Researcher: How does a small helical protein grip a surface where exposed aromatic and aliphatic side chains lie among charged and polar ones? It has to cover the greasy parts without stranding polar groups away from water. The target is an ATP-binding cassette domain-containing protein from Alphaproteobacteria.

Target sequence: MLELNDIALKVGDFDLSANLSIAGPGVTAVIGPSGGGKSTLLSLIAGFQMPDKGRLFWNGTDITDLSPGARPVAMLFQDNNLFPHLDSLTNVALGAAPVAHPSSETKERARDALKRVGLAGLESRKPGGLSGGQQSRVALARLLLTNRPIILMDEPFSALGPSQRQEMLALIKELLPAATILMVTHDPDDARDTKQTVVISNGFVSPPRETTALFADPPAALHAYLR

Starting 79-residue binder: MPERFFRKLNRAIRKMLKEKLRPSQIVELARFIVYKLGMGLDEEEITKLLKEFRKDQFPNVTDEEIEEIVRRAFEILSQ

In silico complex, binder last:
């Protein structure tokens, strides 16, 4: 259970407020108009931005003052953030061990993760020798090895077409079934196959609603977003 | 990407290294640090890893400059 209790944050002309709980496991979509606070919400949870007021809890433990690394959180960035001079195996191994020269045990875990994402045989490929979809799968394999219970995804797989993004979401659900996942997306079709949806508009973060019910009776804040 | 932190870090790196690195290289260095922070590395671990990484990617950047950049990143986090 991820809890945001009476969160308030002022960022320039922008005010964010959040008071909600996100139950896992499963994918919660985060949607809403551009500039409404979606990335700021992820930054608060990840610890890159401190709130002015309120507290964050994971399973009853206060995580508000923890640095990003000390939080039970891993992020999948929009651009996958692969290291172009490292091959697939070495990129993936960084998820398991924060060292430049992983042990043979860590390399075997990385090889197994690559197999799980459908990239067996591509261990020696550098990102420049991979398609966009293959690069995204390398990033997902790396994420698997972080073994964190909270996963934050900031417009994941945005370089891929809609059907490829749907395939990646299905793979995430298969490979991370126990994780509490928040996925920010600007495309409402990416949200339709998620468990719950959070709407952010003008800095106000709504409590999560069941996704099917939300799209059947959307609030006014989503009307232009959904057209 | 934690855009506010990334922008502050990118600006700090640019102030220090604009004469040594192209804008794309400054972005890459900032992304490296953001990603490693998200993986749970502390200041010492990030500094050590980045010093090894720079030998091939940013050979004109000194170890002392790497140390200062990472220190600045952690200062930004505490703001």
């Amino acid at each position: 259970m991820l809890e945001l209790n009476d969160i308030a944050l002022k960022v320039g002309d922008f005010d964010l407020s959040a008071n909600l709980s996100i139950a896992g496991p499963g994918v919660t979509a985060v949607i809403g108009p551009s500039g409404g606070g979606k990335s700021t919400l992820l930054s608060l949870i990840a610890g890159f931005q401190m709130p002015d007021k309120g507290r964050l809890f994971w399973n009853g433990t206060d995580i508000t003052d923890l640095s990003p690394g000390a939080r039970p959180v891993a992020m999948l960035f929009q651009d996958n953030n692969l290291f172009p001079h490292l091959d697939s195996l070495t990129n993936v191994a960084l998820g398991a061990a924060p060292v430049a020269h992983p042990s043979s045990e860590t390399k075997e875990r990385a090889r197994d993760a690559l197999k799980r994402v459908g990239l067996a045989g591509l261990e020696s490929r550098k990102p420049g020798g991979l398609s966009g979809g293959q690069q995204s799968r390398v990033a997902l394999a790396r994420l698997l090895l972080t073994n964190r219970p909270i996963i934050l995804m900031d417009e994941p797989f945005s370089a891929l077409g809609p059907s490829q993004r749907q395939e990646m979401l299905a793979l995430i659900k298969e490979l991370l079934p126990a994780a509490t996942i928040l996925m920010v997306t600007h495309d409402p079709d990416d949200a339709r196959d998620t468990k719950q949806t959070v709407v952010i508009s003008n800095g106000f973060v709504s409590p999560p609603r069941e996704t099917t019910a939300l799209f059947a009776d959307p609030p006014a804040a989503l009307h232009a977003y959904l057209r | 990407m934690p855009e506010r932190f990334f922008r502050k870090l990118n600006r700090a790196i640019r102030k220090m290294l604009k004469e040594k690195l192209r804008p794309s290289q400054i972005v890459e260095l900032a992304r490296f640090i953001v990603y490693k922070l998200g993986m749970g590395l502390d200041e010492e671990e990030i500094t050590k890893l980045l010093k090894e990484f720079r030998k091939d990617q940013f050979p004109n950047v000194t170890d002392e400059e790497i140390e200062e950049i990472v220190r600045r990143a952690f200062e930004i986090l505490s703001q």

Modeller: Every structure and outcome here is computed, with no lab measurement behind it. Each variant is built on the best design so far and compared with it.

Researcher: Is binding increased, decreased or unchanged by the binder swaps F5M/R31V?

Modeller: Greatly decreased, by prediction. F5 in helix 1 rests on target F48, while R31 in helix 2 forms a salt bridge with target D79 and a hydrogen bond to N81. Methionine lacks the ring and valine can make neither polar bond. The variant has no reliable pose, so the blame can't be divided.

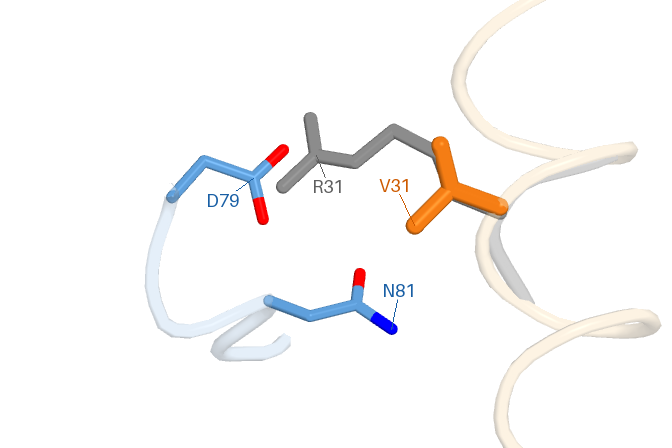
R31V near target D79 and N81, overlaid on the earlier design's pose, with the old side chain gray, the new one orange and target residues blue. These views use one predicted model apiece and draw its polar contacts as dashes; some don't hold up in repeat predictions, and the text doesn't count them.

Researcher: Would you estimate that F53W/F74Y improves, impairs or maintains binding?

Modeller: It likely improves predicted binding a great deal, and both swaps carry forward. In helix 3, F53 lies against target F83, whereas W53 meets H85. In helix 4, F74 has no stable contact, but Y74 reaches target S67. Binder F32 adds target P84 and H85, and binder M39 adds F83, though R31 loses its salt bridge. Broader coverage of that target loop may explain the gain, but neither swap is isolated.

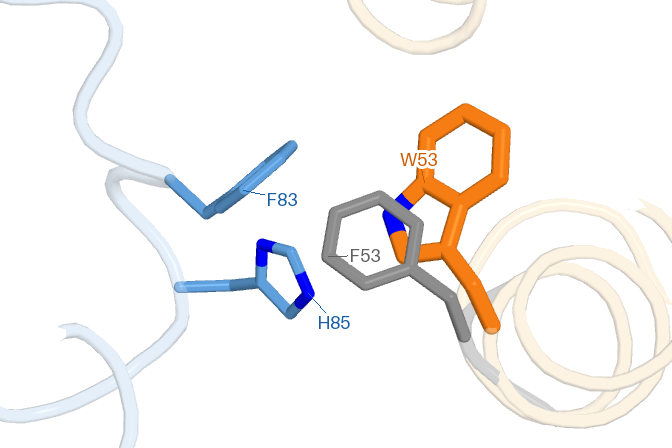
F53W with target F83 and H85.

Researcher: Does V34T/E65D tighten or loosen the modelled complex?

Modeller: It loosens it sharply. V34 in helix 2 touches target F48 and F77, and threonine keeps only F48. Binder F32 and M39 also lose their new contacts. A hydroxyl may suit this aromatic patch poorly, although the helix 4 swap, with no lasting target contact before or after, could contribute.

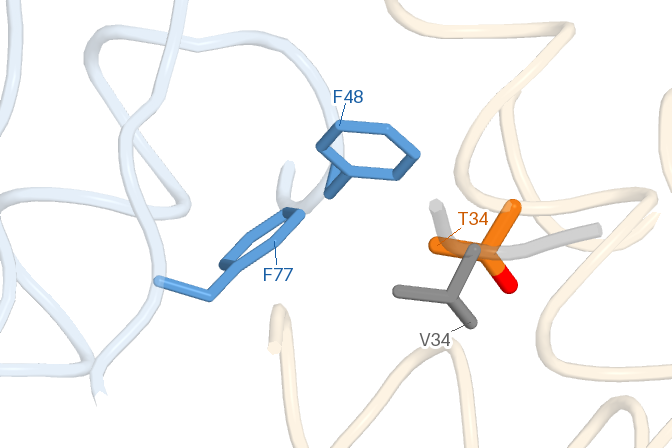
V34T beside target F48 and F77.

Researcher: How would V34T/F58W change the interaction?

Modeller: It would weaken it greatly in the model. T34 again misses target F77, and neither ring at binder loop position 58 holds onto the target. Regaining R31's salt bridge doesn't compensate. The shared threonine is the natural suspect, though it never appears alone.

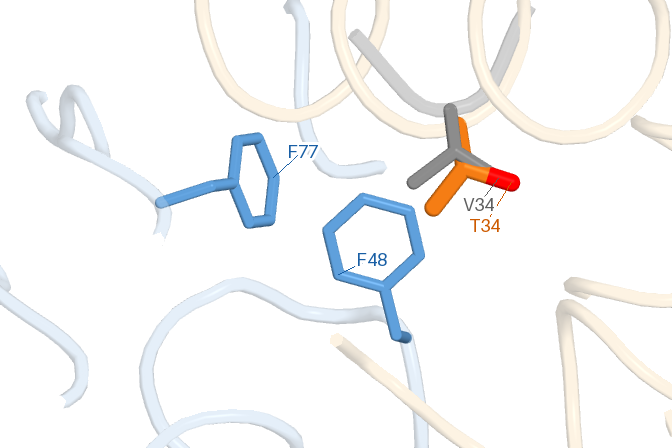
V34T, from the V34T/F58W variant, with target F48 and F77.

Researcher: Is G38A a neutral change?

Modeller: No, it's predicted to be highly detrimental. G38 in helix 2 makes a backbone-to-backbone hydrogen bond with target M75. Alanine keeps it and adds contact with target F48 and F77, but binder F32 leaves target P84 and H85, and binder M1 loses its backbone bond to D154. I infer that even a methyl group pushes this close-fitting helix out of place.

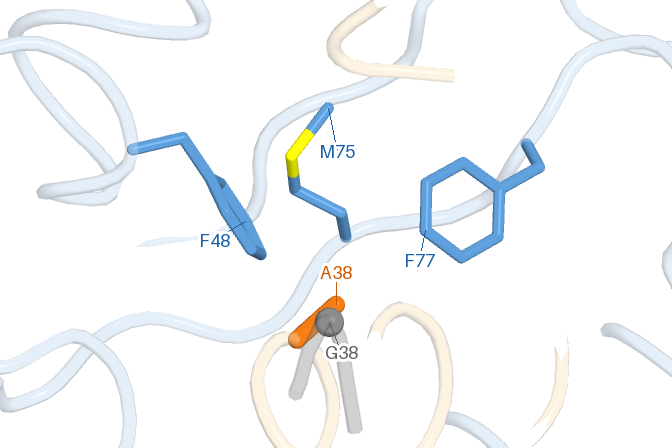
G38A among target F48, M75 and F77.

Researcher: Does P2E/F32Y reduce binding?

Modeller: Yes, predicted binding drops steeply. P2, in the binder's opening loop, sits on target F48 and F77, and F32 covers F83, P84 and H85. The swaps bring a charge and a hydroxyl to largely nonpolar contacts. Either might be costly, but there is no dependable pose to inspect.

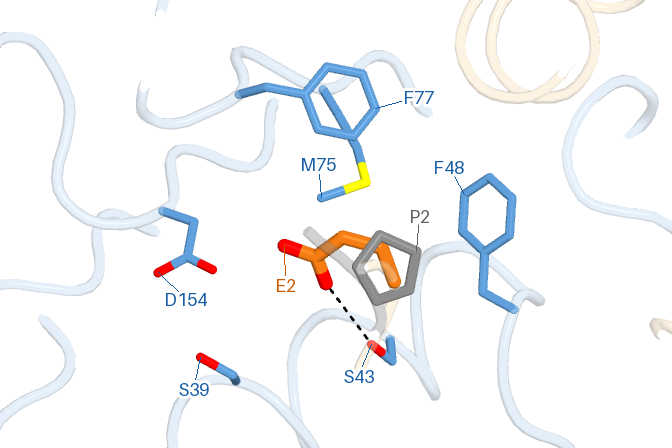
P2E with target S39, S43, F48, M75, F77 and D154.

Researcher: How would you classify the effect of L77W?

Modeller: A large predicted decrease. Binder L77 in helix 4 fits against target F48 and P68. Tryptophan keeps P68 but trades F48 for M50, D65, L66 and S67, while binder F32, M39 and E52 each lose a contact. The bulky ring probably shifts the binder, so touching more residues doesn't help.

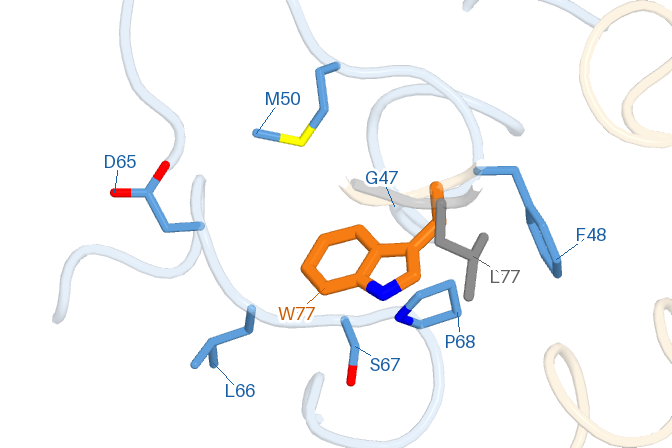
L77W with target G47, F48, M50 and D65 through P68.

Researcher: What's your estimate for L37I?

Modeller: It likely impairs binding in the model. Both side chains reach target F48 and P68 from helix 2, and R31's salt bridge returns, so the contacts don't explain the loss. Isoleucine branches next to the backbone, which may suit this helix less well.

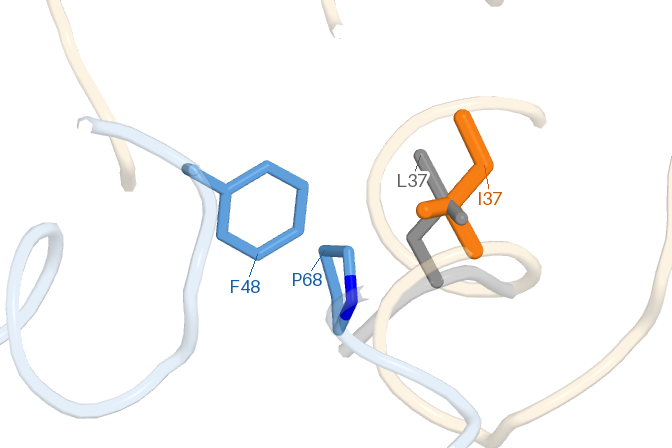
L37I against target F48 and P68.

Researcher: Is the modelled complex tighter or looser with K36A?

Modeller: Much tighter, and the swap carries forward. K36 in helix 2 leans on target F83, which alanine only grazes. Binder W53 now reaches target F83 and L86, and binder Y35 adds L82, although V34 loses target F48 and M1 its bond to D154. Removing a long, charged side chain plausibly lets its aromatic neighbours settle against the greasy loop.

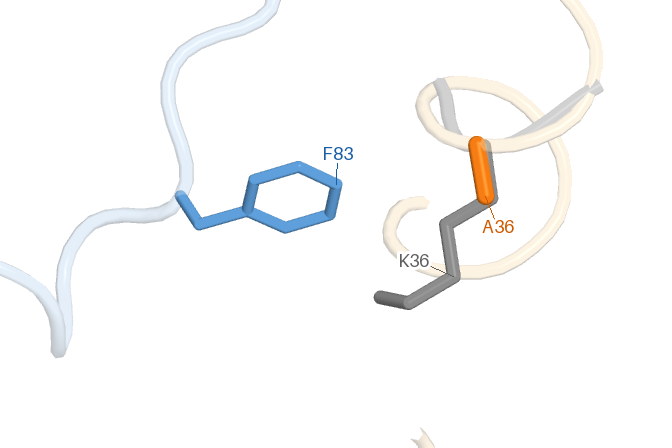
K36A next to target F83.

Researcher: What would R4T/Y74A do to the interaction?

Modeller: It likely wouldn't change predicted binding, so the best design so far stands. R4 in helix 1 lies on target V11, while threonine just brushes Q49. Alanine gives up Y74's contact with target S67. Both contacts look dispensable, which hints that W53 drove the earlier joint gain.

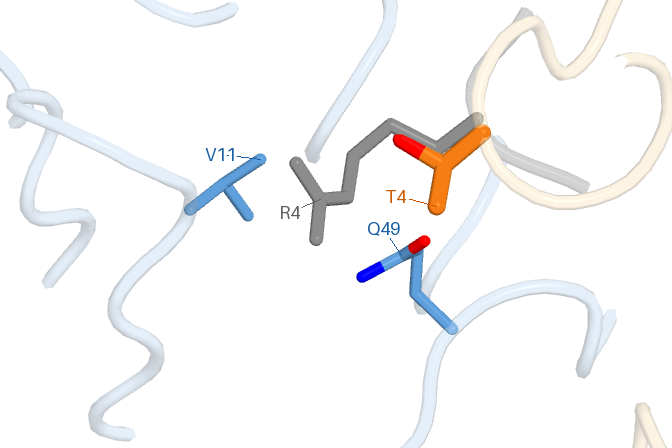
R4T with target V11 and Q49.

Researcher: Is L49G neutral for binding?

Modeller: No, the predicted harm is large. L49 in helix 3 nestles among target L94, P98, V99 and A100. Glycine holds none of them, and binder F32, E52 and W53 also lose contacts. It probably leaves a hydrophobic gap and may destabilize the helix too.

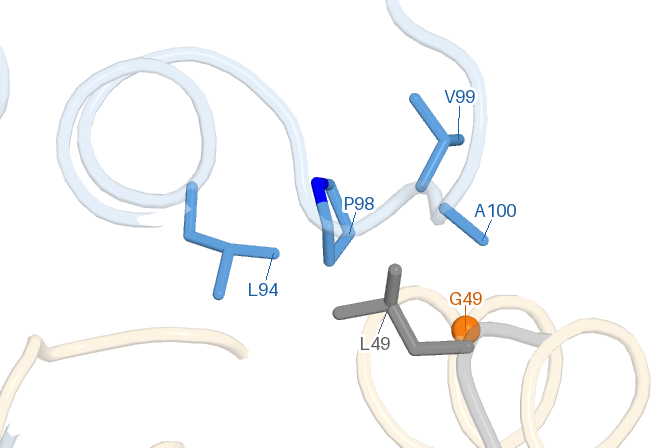
L49G facing target L94, P98, V99 and A100.

Researcher: Is binding reduced by G40E/E52L?

Modeller: Yes, greatly, according to the prediction. G40, in the loop after helix 2, hydrogen-bonds through its backbone to target R148. Glutamate loses that bond and touches P98. In helix 3, E52 contacts target A100, whereas leucine meets H101. Binder G38 also loses its bond to target M75. The turn may need glycine's flexibility, but the two swaps aren't separated.

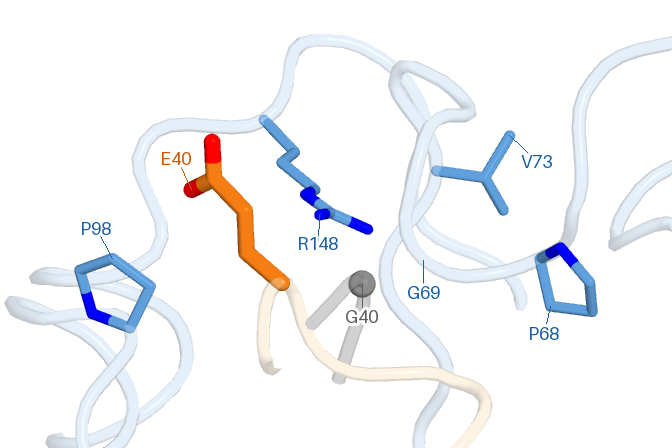
G40E with target P68, G69, V73, P98 and R148.

Researcher: Increased, decreased or unchanged with P2A/Y35L?

Modeller: Essentially unchanged in the model, and the pair isn't kept. From helix 2, Y35 spans target F77, D79, N81, L82 and F83, hydrogen-bonding to D79. Leucine retains F77, N81 and F83. A2 keeps target F48, drops F77 and gains a backbone bond to S43, while binder M1 picks up L42, M75 and F77. Those gains might offset the losses.

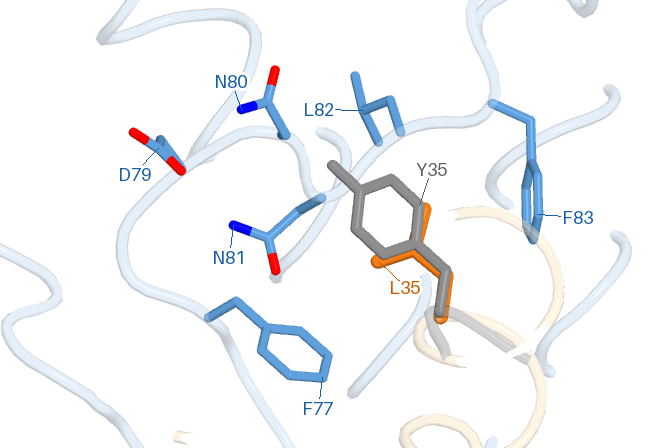
Y35L with target F77 and D79 through F83.

Researcher: Does Q79D improve, impair or maintain binding?

Modeller: It likely maintains predicted binding, and isn't adopted. The binder's last residue only skims target M50 as glutamine and has no persistent contact as aspartate, so the charge probably faces water.

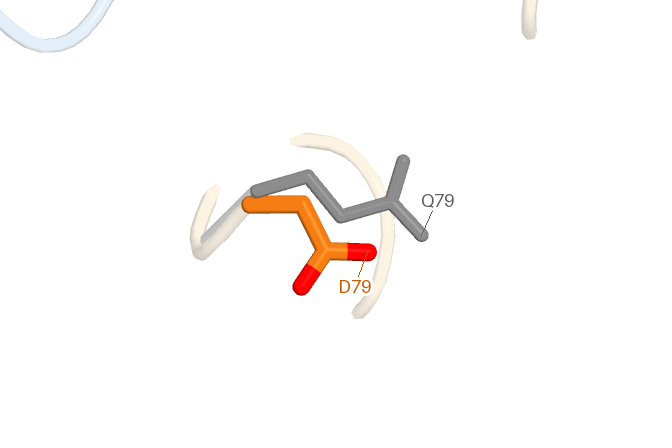
Q79D, with no target residue near enough to draw.

Researcher: Does E45Q tighten or loosen the complex?

Modeller: Neither; the modelled complex is about the same, and E45 stays. Both side chains rest on target P98 from helix 3, suggesting that this contact doesn't depend on charge.

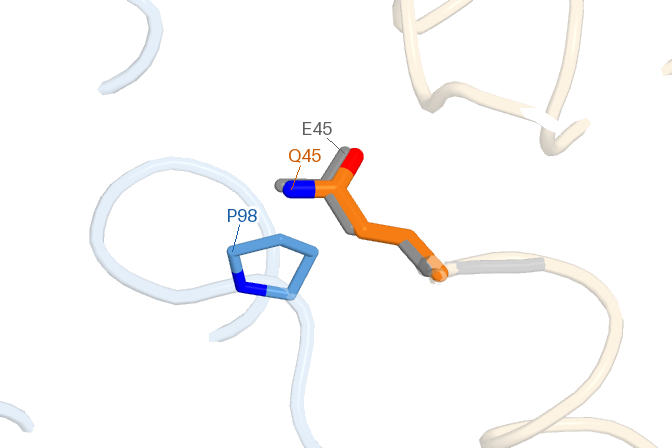
E45Q beside target P98.

Researcher: Which design comes out best, and what does this target want?

Modeller: The one carrying K36A/F53W/F74Y, with a confidently modelled interface and far better predicted binding than the start.

Final sequence: MPERFFRKLNRAIRKMLKEKLRPSQIVELARFIVYALGMGLDEEEITKLLKEWRKDQFPNVTDEEIEEIVRRAYEILSQ

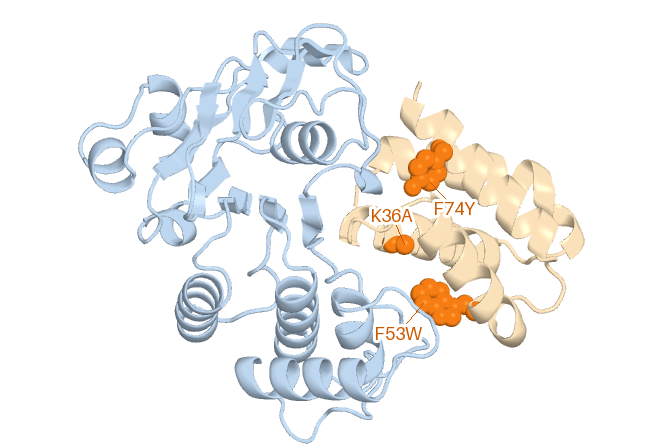
The final complex, with the target pale blue, the binder pale orange and side chains that differ from the start as orange spheres.

Modeller: The predictions favor closely fitted, mostly nonpolar coverage of three patches. Against target F48, P68 and F77, they favor binder leucines at 37 and 77 and probably valine at 34. Along target F83 to L86, they favor a small alanine at binder 36, apparently making room for the rings of W53 and F32. At target L94 and P98 to A100, they favor the hydrophobic bulk of binder L49. Glycine suits binder 38, and perhaps 40, where the backbone bonds to target M75 and R148.

Binder positions 4, 45, 74 and 79 look tolerant, as does the pairing of alanine at 2 with leucine at 35, and the best design does without R31's salt bridge. The predictions argue against extra bulk at 38 or 77, isoleucine at 37, emptying position 49 and, less certainly, polar groups against the target's phenylalanines.